# A nanobody against a Clostridium endoglucanase

Our target is an endoglucanase from Clostridium.

Target sequence: MCIDVICAAFLHISHLDDFDISFLKEYLNIETNQIVENIITIMGASCRIQYRNIISNYLSSDNQNIVDAAEEALETLDFMVQQKER

Starting nanobody, numbered sequentially along the chain: QVQLQESGGGLVQAGGSLRLSCAASGNDFRYYNMGWYRQAPGKERELVASILITGRTNYADSVKGRFTISRDNAKNTVYLQMNSLKPEDTAVYYCAAVSILVLASRRKDEGYISYWGQGTQVTVSS

Folding the sequences together gives this model.
């Protein structure tokens, strides 16, 4: 399944609720940078703290687009988790 | 489903100020990054300003220092404060919502905009 098609399907979905996204971890070993950016963004928007360490590993990537995606994803994740705990 | 309604447009003299508001209906406003776009006659629609759910903002170079975007999640509203207006700012201004699931590099692409408002006319006279 093309990961870009998954992102298009999310245009009108505001949040993931309890939808299991753990299968996305299998695609992080794919060398396509765009796929990695998409997965990191989804994990950041998940409000699931278990993905924080995975996202953080990409802060040291050689690809600046991946670094930027990881920084924003961490910011979004931390914000959403803190709002949920309020 | 989110519906967006802009208000606050109008006619103003150059150097003046306007404040646009965009009211969102629906339960999910806090899951959308928001933006203001504008379209002048005969031109393509362009991003003016955006604001993430975290409060981080971004501006087009042509409006930096003059426009300020803000959001009030409790009121489901996003604002655009426009100061030092120029005739070149004359356009229809649109509120736009982008799911936080859409990656940053896609957000300027209108095909990835989740919802659009109807638009509000801003006219800046000399």
């Amino acid at each position: 399944m093309c990961i870009d098609v998954i992102c298009a399907a999310f245009l009108h979905i505001s949040h993931l609720d309890d939808f299991d996204i753990s299968f996305l971890k299998e695609y992080l070993n794919i060398e396509t940078n765009q796929i990695v950016e998409n997965i990191i963004t989804i994990m950041g928007a998940s409000c699931r703290i278990q993905y924080r360490n995975i996202i953080s590993n990409y802060l040291s990537s050689d690809n600046q687009n991946i670094v930027d995606a990881a920084e924003e994803a961490l910011e979004t994740l931390d914000f959403m988790v803190q709002q949920k705990e309020r | 489903q989110v519906q967006l309604q802009e208000s606050g447009g109008g006619l103003v003299q150059a150097g003046g100020s306007l404040r646009l508001s965009c009211a969102a209906s629906g339960n999910d406003f806090r899951y959308y990054n928001m933006g203001w776009y504008r379209q002048a006659p005969g031109k393509e629609r362009e991003l003016v300003a955006s604001i993430l759910i975290t409060g981080r903002t971004n501006y087009a170079d042509s409006v930096k220092g003059r426009f300020t975007i803000s959001r009030d999640n409790a009121k489901n509203t996003v604002y655009l404060q426009m100061n030092s207006l120029k005739p070149e700012d004359t356009a229809v201004y649109y509120c736009a919502a982008v799911s936080i699931l859409v990656l940053a590099s896609r957000r300027k692409d209108e095909g990835y905009i989740s919802y659009w408002g109807q638009g509000t006319q801003v006219t800046v006279s000399s």

Every structure and outcome here is a prediction, with no affinity measurement behind it.

## The target's Ser14 loop and Glu37 helix

Trial 1 changes the binder's Tyr31 to Met, in CDR1, and is computed to be strongly unfavorable. The tyrosine rests against the target's Ser14, His15 and Met80, bridging a loop and a helix. With methionine, the complex cannot be modelled confidently, so we can only infer that a flexible chain is a poor stand-in for that ring. The starting design remains the reference, our best so far.

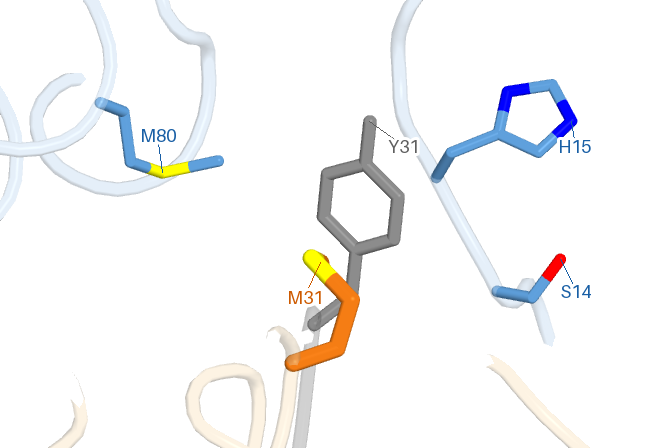
Tyr31 to Met beside the target's Ser14, His15 and Met80, with the old side chain gray, the new one orange and target residues blue. The close-ups each come from a single predicted structure, whose polar contacts are dashed; the text follows the consensus of the predictions, so the two can differ.

In trial 2, Ser105 to Arg in CDR3 is computed to be favorable. Serine only grazes the target's Glu37, whereas arginine lies against it and forms a salt bridge. Reach and complementary charge plausibly help, although hydrogen bonds also shift elsewhere: the binder's Tyr31 gains one to Asp17, and its Ser99 loses one to the Ile13 backbone. Arg105 joins the reference.

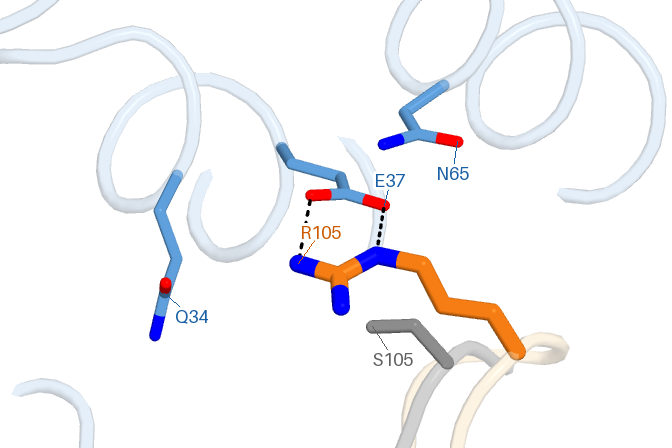
Ser105 to Arg, with the target's Gln34, Glu37 and Asn65.

Trial 3, Asp28 to Ser in CDR1, comes out neutral. The aspartate's hydrogen bond to the target's Ser14 gives way to a glancing touch, and the binder's Tyr32 also leaves Ser14. These contacts seem dispensable here, and the reference stands.

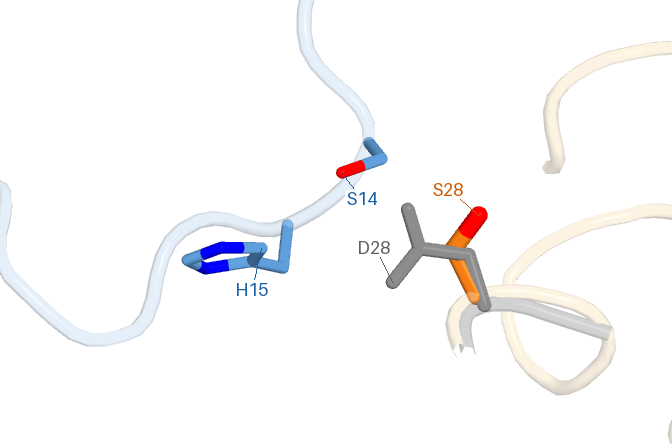
Asp28 to Ser, with the target's Ser14 and His15.

## CDR3 and CDR2 along the target's helices

For trial 4, Arg107 to Trp in CDR3, the prediction is essentially unchanged. The salt bridge to the target's Glu72 goes, and tryptophan finds no lasting partner. Other contacts rearrange, perhaps in compensation: the binder's Ala104, for instance, now hydrogen bonds to Glu72 through its backbone. We keep Arg107.

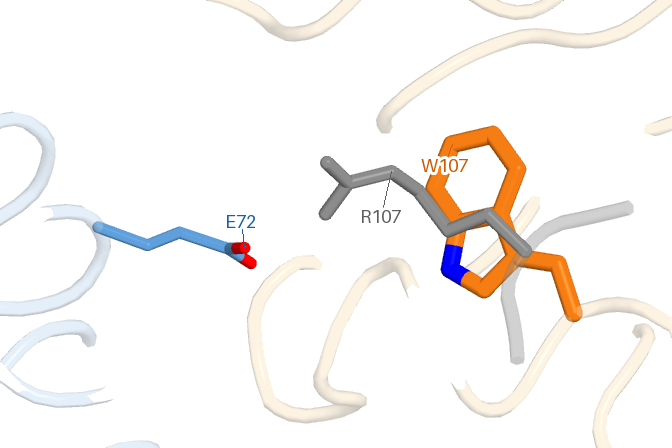
Arg107 to Trp, with the target's Glu72.

Trial 5 takes Leu103 to Pro, also in CDR3, and this substitution is computed to be strongly favorable. Leucine touches the target's Glu37, Asn38 and Thr41; proline retains only Thr41. But look at the binder's Arg105, which now settles against Gln34 and hydrogen bonds to its backbone and to Asn38. Proline restricts the backbone and takes up less room, so it may shape the loop to let its neighbor engage. Although Tyr31 loses its bond to the target's Asp17, this is our new reference.

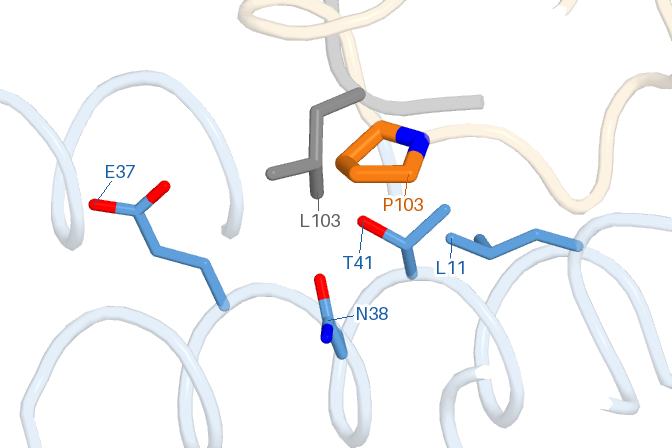
Leu103 to Pro, with the target's Leu11, Glu37, Asn38 and Thr41.

With Arg105 to Tyr, trial 6 is computed to be neutral. Tyrosine gives up the salt bridge but covers the target's Gln34, Glu37 and Asn38, still hydrogen bonding to the last. A positive charge is apparently optional here. The reference keeps arginine.

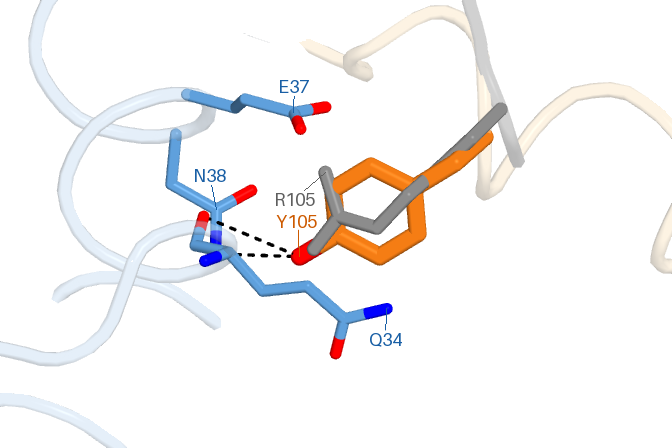
Arg105 to Tyr, with the target's Gln34, Glu37 and Asn38.

We move to CDR2 for trial 7, where Thr54 to Lys is computed to be unfavorable. Threonine sits against the target's Glu75 and Phe79. You might expect lysine to pair with the glutamate, yet it keeps only Phe79, and the binder's Tyr31 slips off Ser14. A charged tip may suit this partly hydrophobic surface poorly, and Thr54 stays.

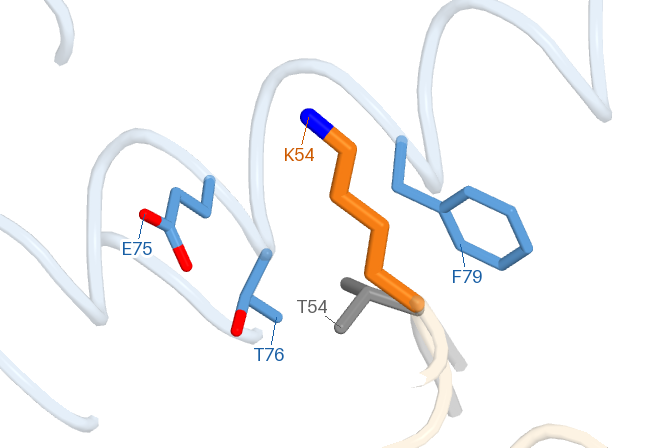
Thr54 to Lys, with the target's Glu75, Thr76 and Phe79.

Trial 8, Arg105 to His, makes no appreciable difference to the prediction. Histidine contacts and hydrogen bonds to the target's Gln34 and Glu37, giving up the salt bridge and the bond to Asn38. What arginine, tyrosine and histidine share, and what probably counts, is a sizeable polar side chain that reaches this helix. The reference is unchanged.

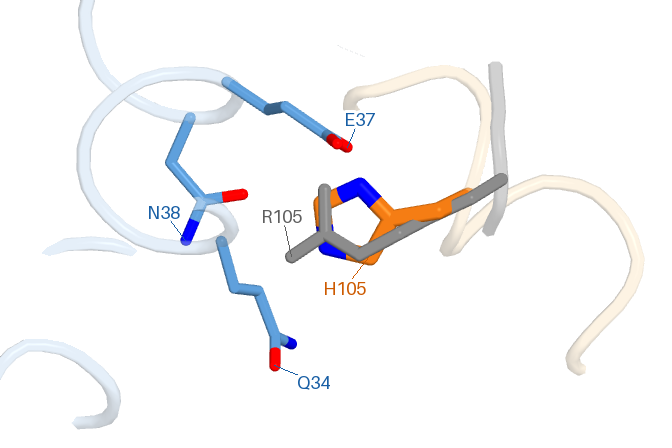
Arg105 to His, with the target's Gln34, Glu37 and Asn38.

## CDR1, CDR3 and the surface around Leu11

Trial 9 combines Tyr32 to Phe in CDR1 with Pro103 to Arg in CDR3, and the pair is computed to be unfavorable. Phenylalanine preserves the contact with the target's Ser14. Arginine keeps Thr41, adds Ala69, and forms salt bridges with Glu37 and Glu72. Those gains don't explain the result. Losing proline's constraint might, but we cannot separate the substitutions, and neither is kept.

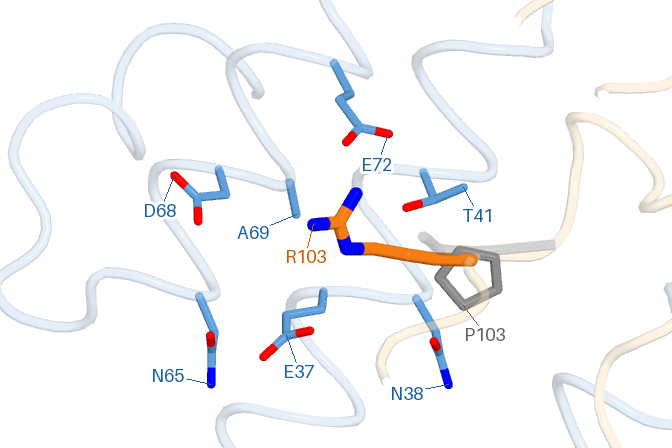
Pro103 to Arg, with the target's Glu37, Asn38, Thr41, Asn65, Asp68, Ala69 and Glu72.

Tyr31 to Trp and Ser99 to Asp, in CDR1 and CDR3, make up trial 10, which is computed to be strongly unfavorable. The larger ring abandons the target's Ser14 and His15, lying instead on Phe79, Met80 and Gln83. Aspartate lacks the hydrogen bond that Ser99 makes to the Ile13 backbone in the current reference. The binder's Tyr32, Ile53 and Val102 lose contacts too. Either substitution could be responsible, and we drop both.

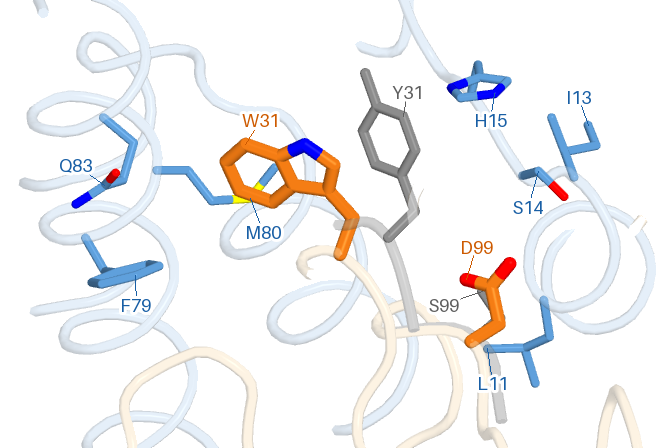
Tyr31 to Trp and Ser99 to Asp, with the target's Leu11, Ile13, Ser14, His15, Phe79, Met80 and Gln83.

In trial 11, Arg107 to Tyr with Tyr112 to Gly, both in CDR3, is computed to be markedly unfavorable. Neither new residue holds on to the target, so the Glu72 salt bridge and the ring's cover over Leu11 disappear. The binder's Arg105 also lets go of Gln34. Since trial 4 tolerates losing that salt bridge, suspicion falls on the glycine, though it is not tested alone. The reference holds.

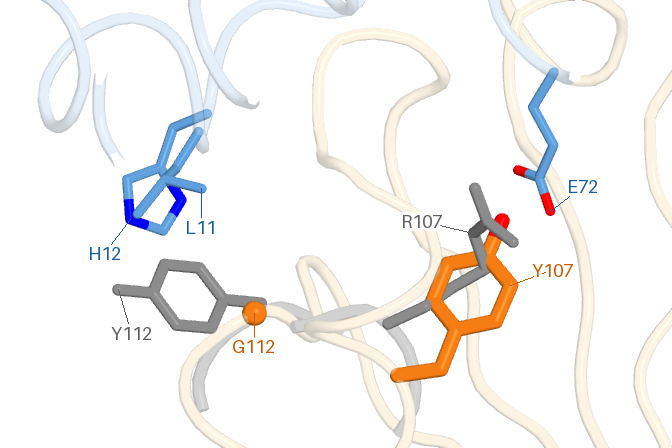
Arg107 to Tyr and Tyr112 to Gly, with the target's Leu11, His12 and Glu72.

Trial 12 pairs Arg105 to Met with Tyr112 to Trp, and is computed to be strongly unfavorable. Methionine touches only the target's Glu37, without arginine's polar bonds. Tryptophan spreads over Cys7, Ala8 and Leu11, while the binder's Val102 loses Leu11. Lost hydrogen bonding, crowding or both may be at work, and we carry neither forward.

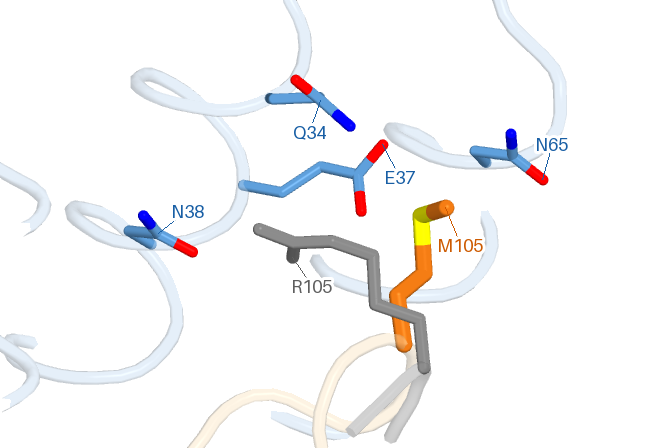
Arg105 to Met, with the target's Gln34, Glu37, Asn38 and Asn65.

Trial 13 brings Ser99 to Gly together with Tyr112 to Leu, a combination computed to be favorable. Glycine gives up the hydrogen bond to the target's Ile13 backbone, and leucine takes over the contact with Leu11. No new contact accounts for the gain. Leucine may fit more snugly, or glycine may relax the loop. Both enter the reference.

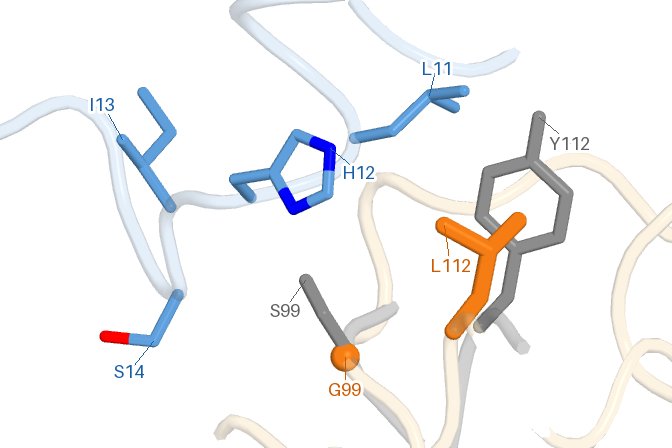
Ser99 to Gly and Tyr112 to Leu, with the target's Leu11, His12, Ile13 and Ser14.

## Around the target's Phe10, Ser14 and Phe79

Leu101 to Asn, trial 14, is computed to be strongly unfavorable. This CDR3 leucine nestles among the target's Phe10, Ile13, Leu16, Ile42 and Ala45. Asparagine trades that packing for hydrogen bonds to the backbone of Phe10, Leu11 and Ile13, and CDR1 picks up hydrogen bonds as well. The likely lesson is that these cannot repay the loss of a buried hydrophobic side chain. Leu101 stays.

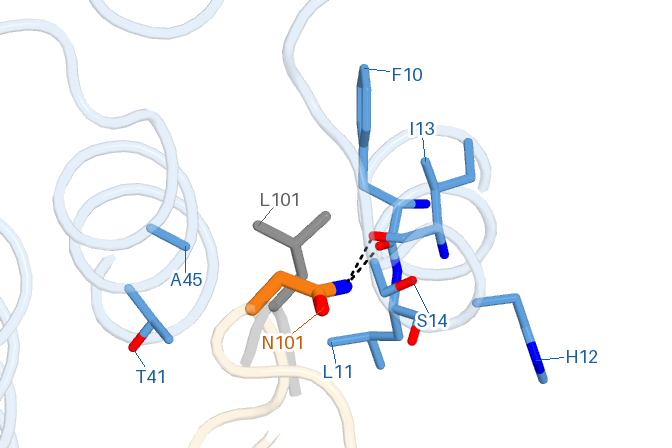
Leu101 to Asn, with the target's Phe10, Leu11, His12, Ile13, Ser14, Thr41 and Ala45.

In trial 15, Tyr32 to Thr is computed to be unfavorable. The shorter side chain falls out of contact with the target's Ser14, as does the binder's Tyr31. The ring may help position its neighbor, and we retain it.

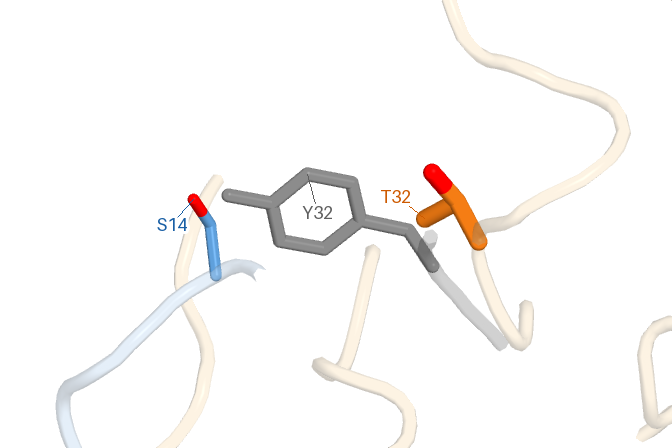
Tyr32 to Thr, with the target's Ser14.

Trial 16, Thr54 to Met, comes out neutral. Methionine covers the target's Glu75, Thr76 and Phe79, as threonine now does, and the binder's Arg56 gains a salt bridge to Glu72. Set beside lysine, this suggests that length is tolerated when the side chain is uncharged and preserves the packing. The reference stays as it is.

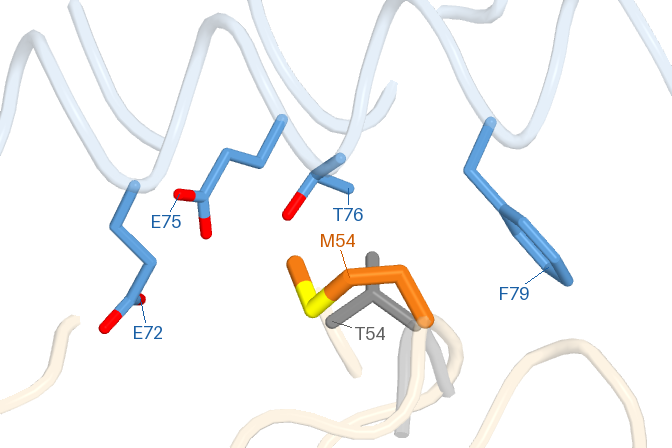
Thr54 to Met, with the target's Glu72, Glu75, Thr76 and Phe79.

## What this target wants

The best design is the reference from trial 13, carrying Ser99 to Gly, Leu103 to Pro, Ser105 to Arg and Tyr112 to Leu. It is computed to be far more favorable than the start, with a confidently modelled interface.

Final sequence: QVQLQESGGGLVQAGGSLRLSCAASGNDFRYYNMGWYRQAPGKERELVASILITGRTNYADSVKGRFTISRDNAKNTVYLQMNSLKPEDTAVYYCAAVGILVPARRRKDEGLISYWGQGTQVTVSS

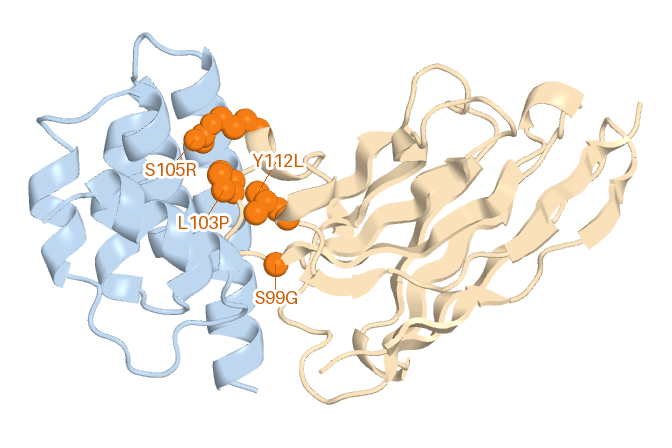
The whole final complex, with the target pale blue, the binder pale orange and side chains that differ from the start as orange spheres.

The predictions favor a hydrophobic anchor at binder position 101, in the target's patch around Phe10, and tyrosines at 31 and 32 against the Ser14 loop. They favor proline at 103 and a sizeable hydrogen-bonding residue at 105, whether arginine, tyrosine or histidine, facing Gln34 and Glu37. Leucine at 112 against the target's Leu11 does well, at least alongside glycine at 99. Position 54 suits an uncharged residue beside the target's Phe79, while 28 and 107 appear more forgiving.

The models argue against a polar residue at 101, lysine at 54, and giving up the rings at 31 and 32. They also warn against choosing a substitution for its extra salt bridges or hydrogen bonds alone: on this surface, hydrophobic fit and the shape of CDR3 appear to matter more.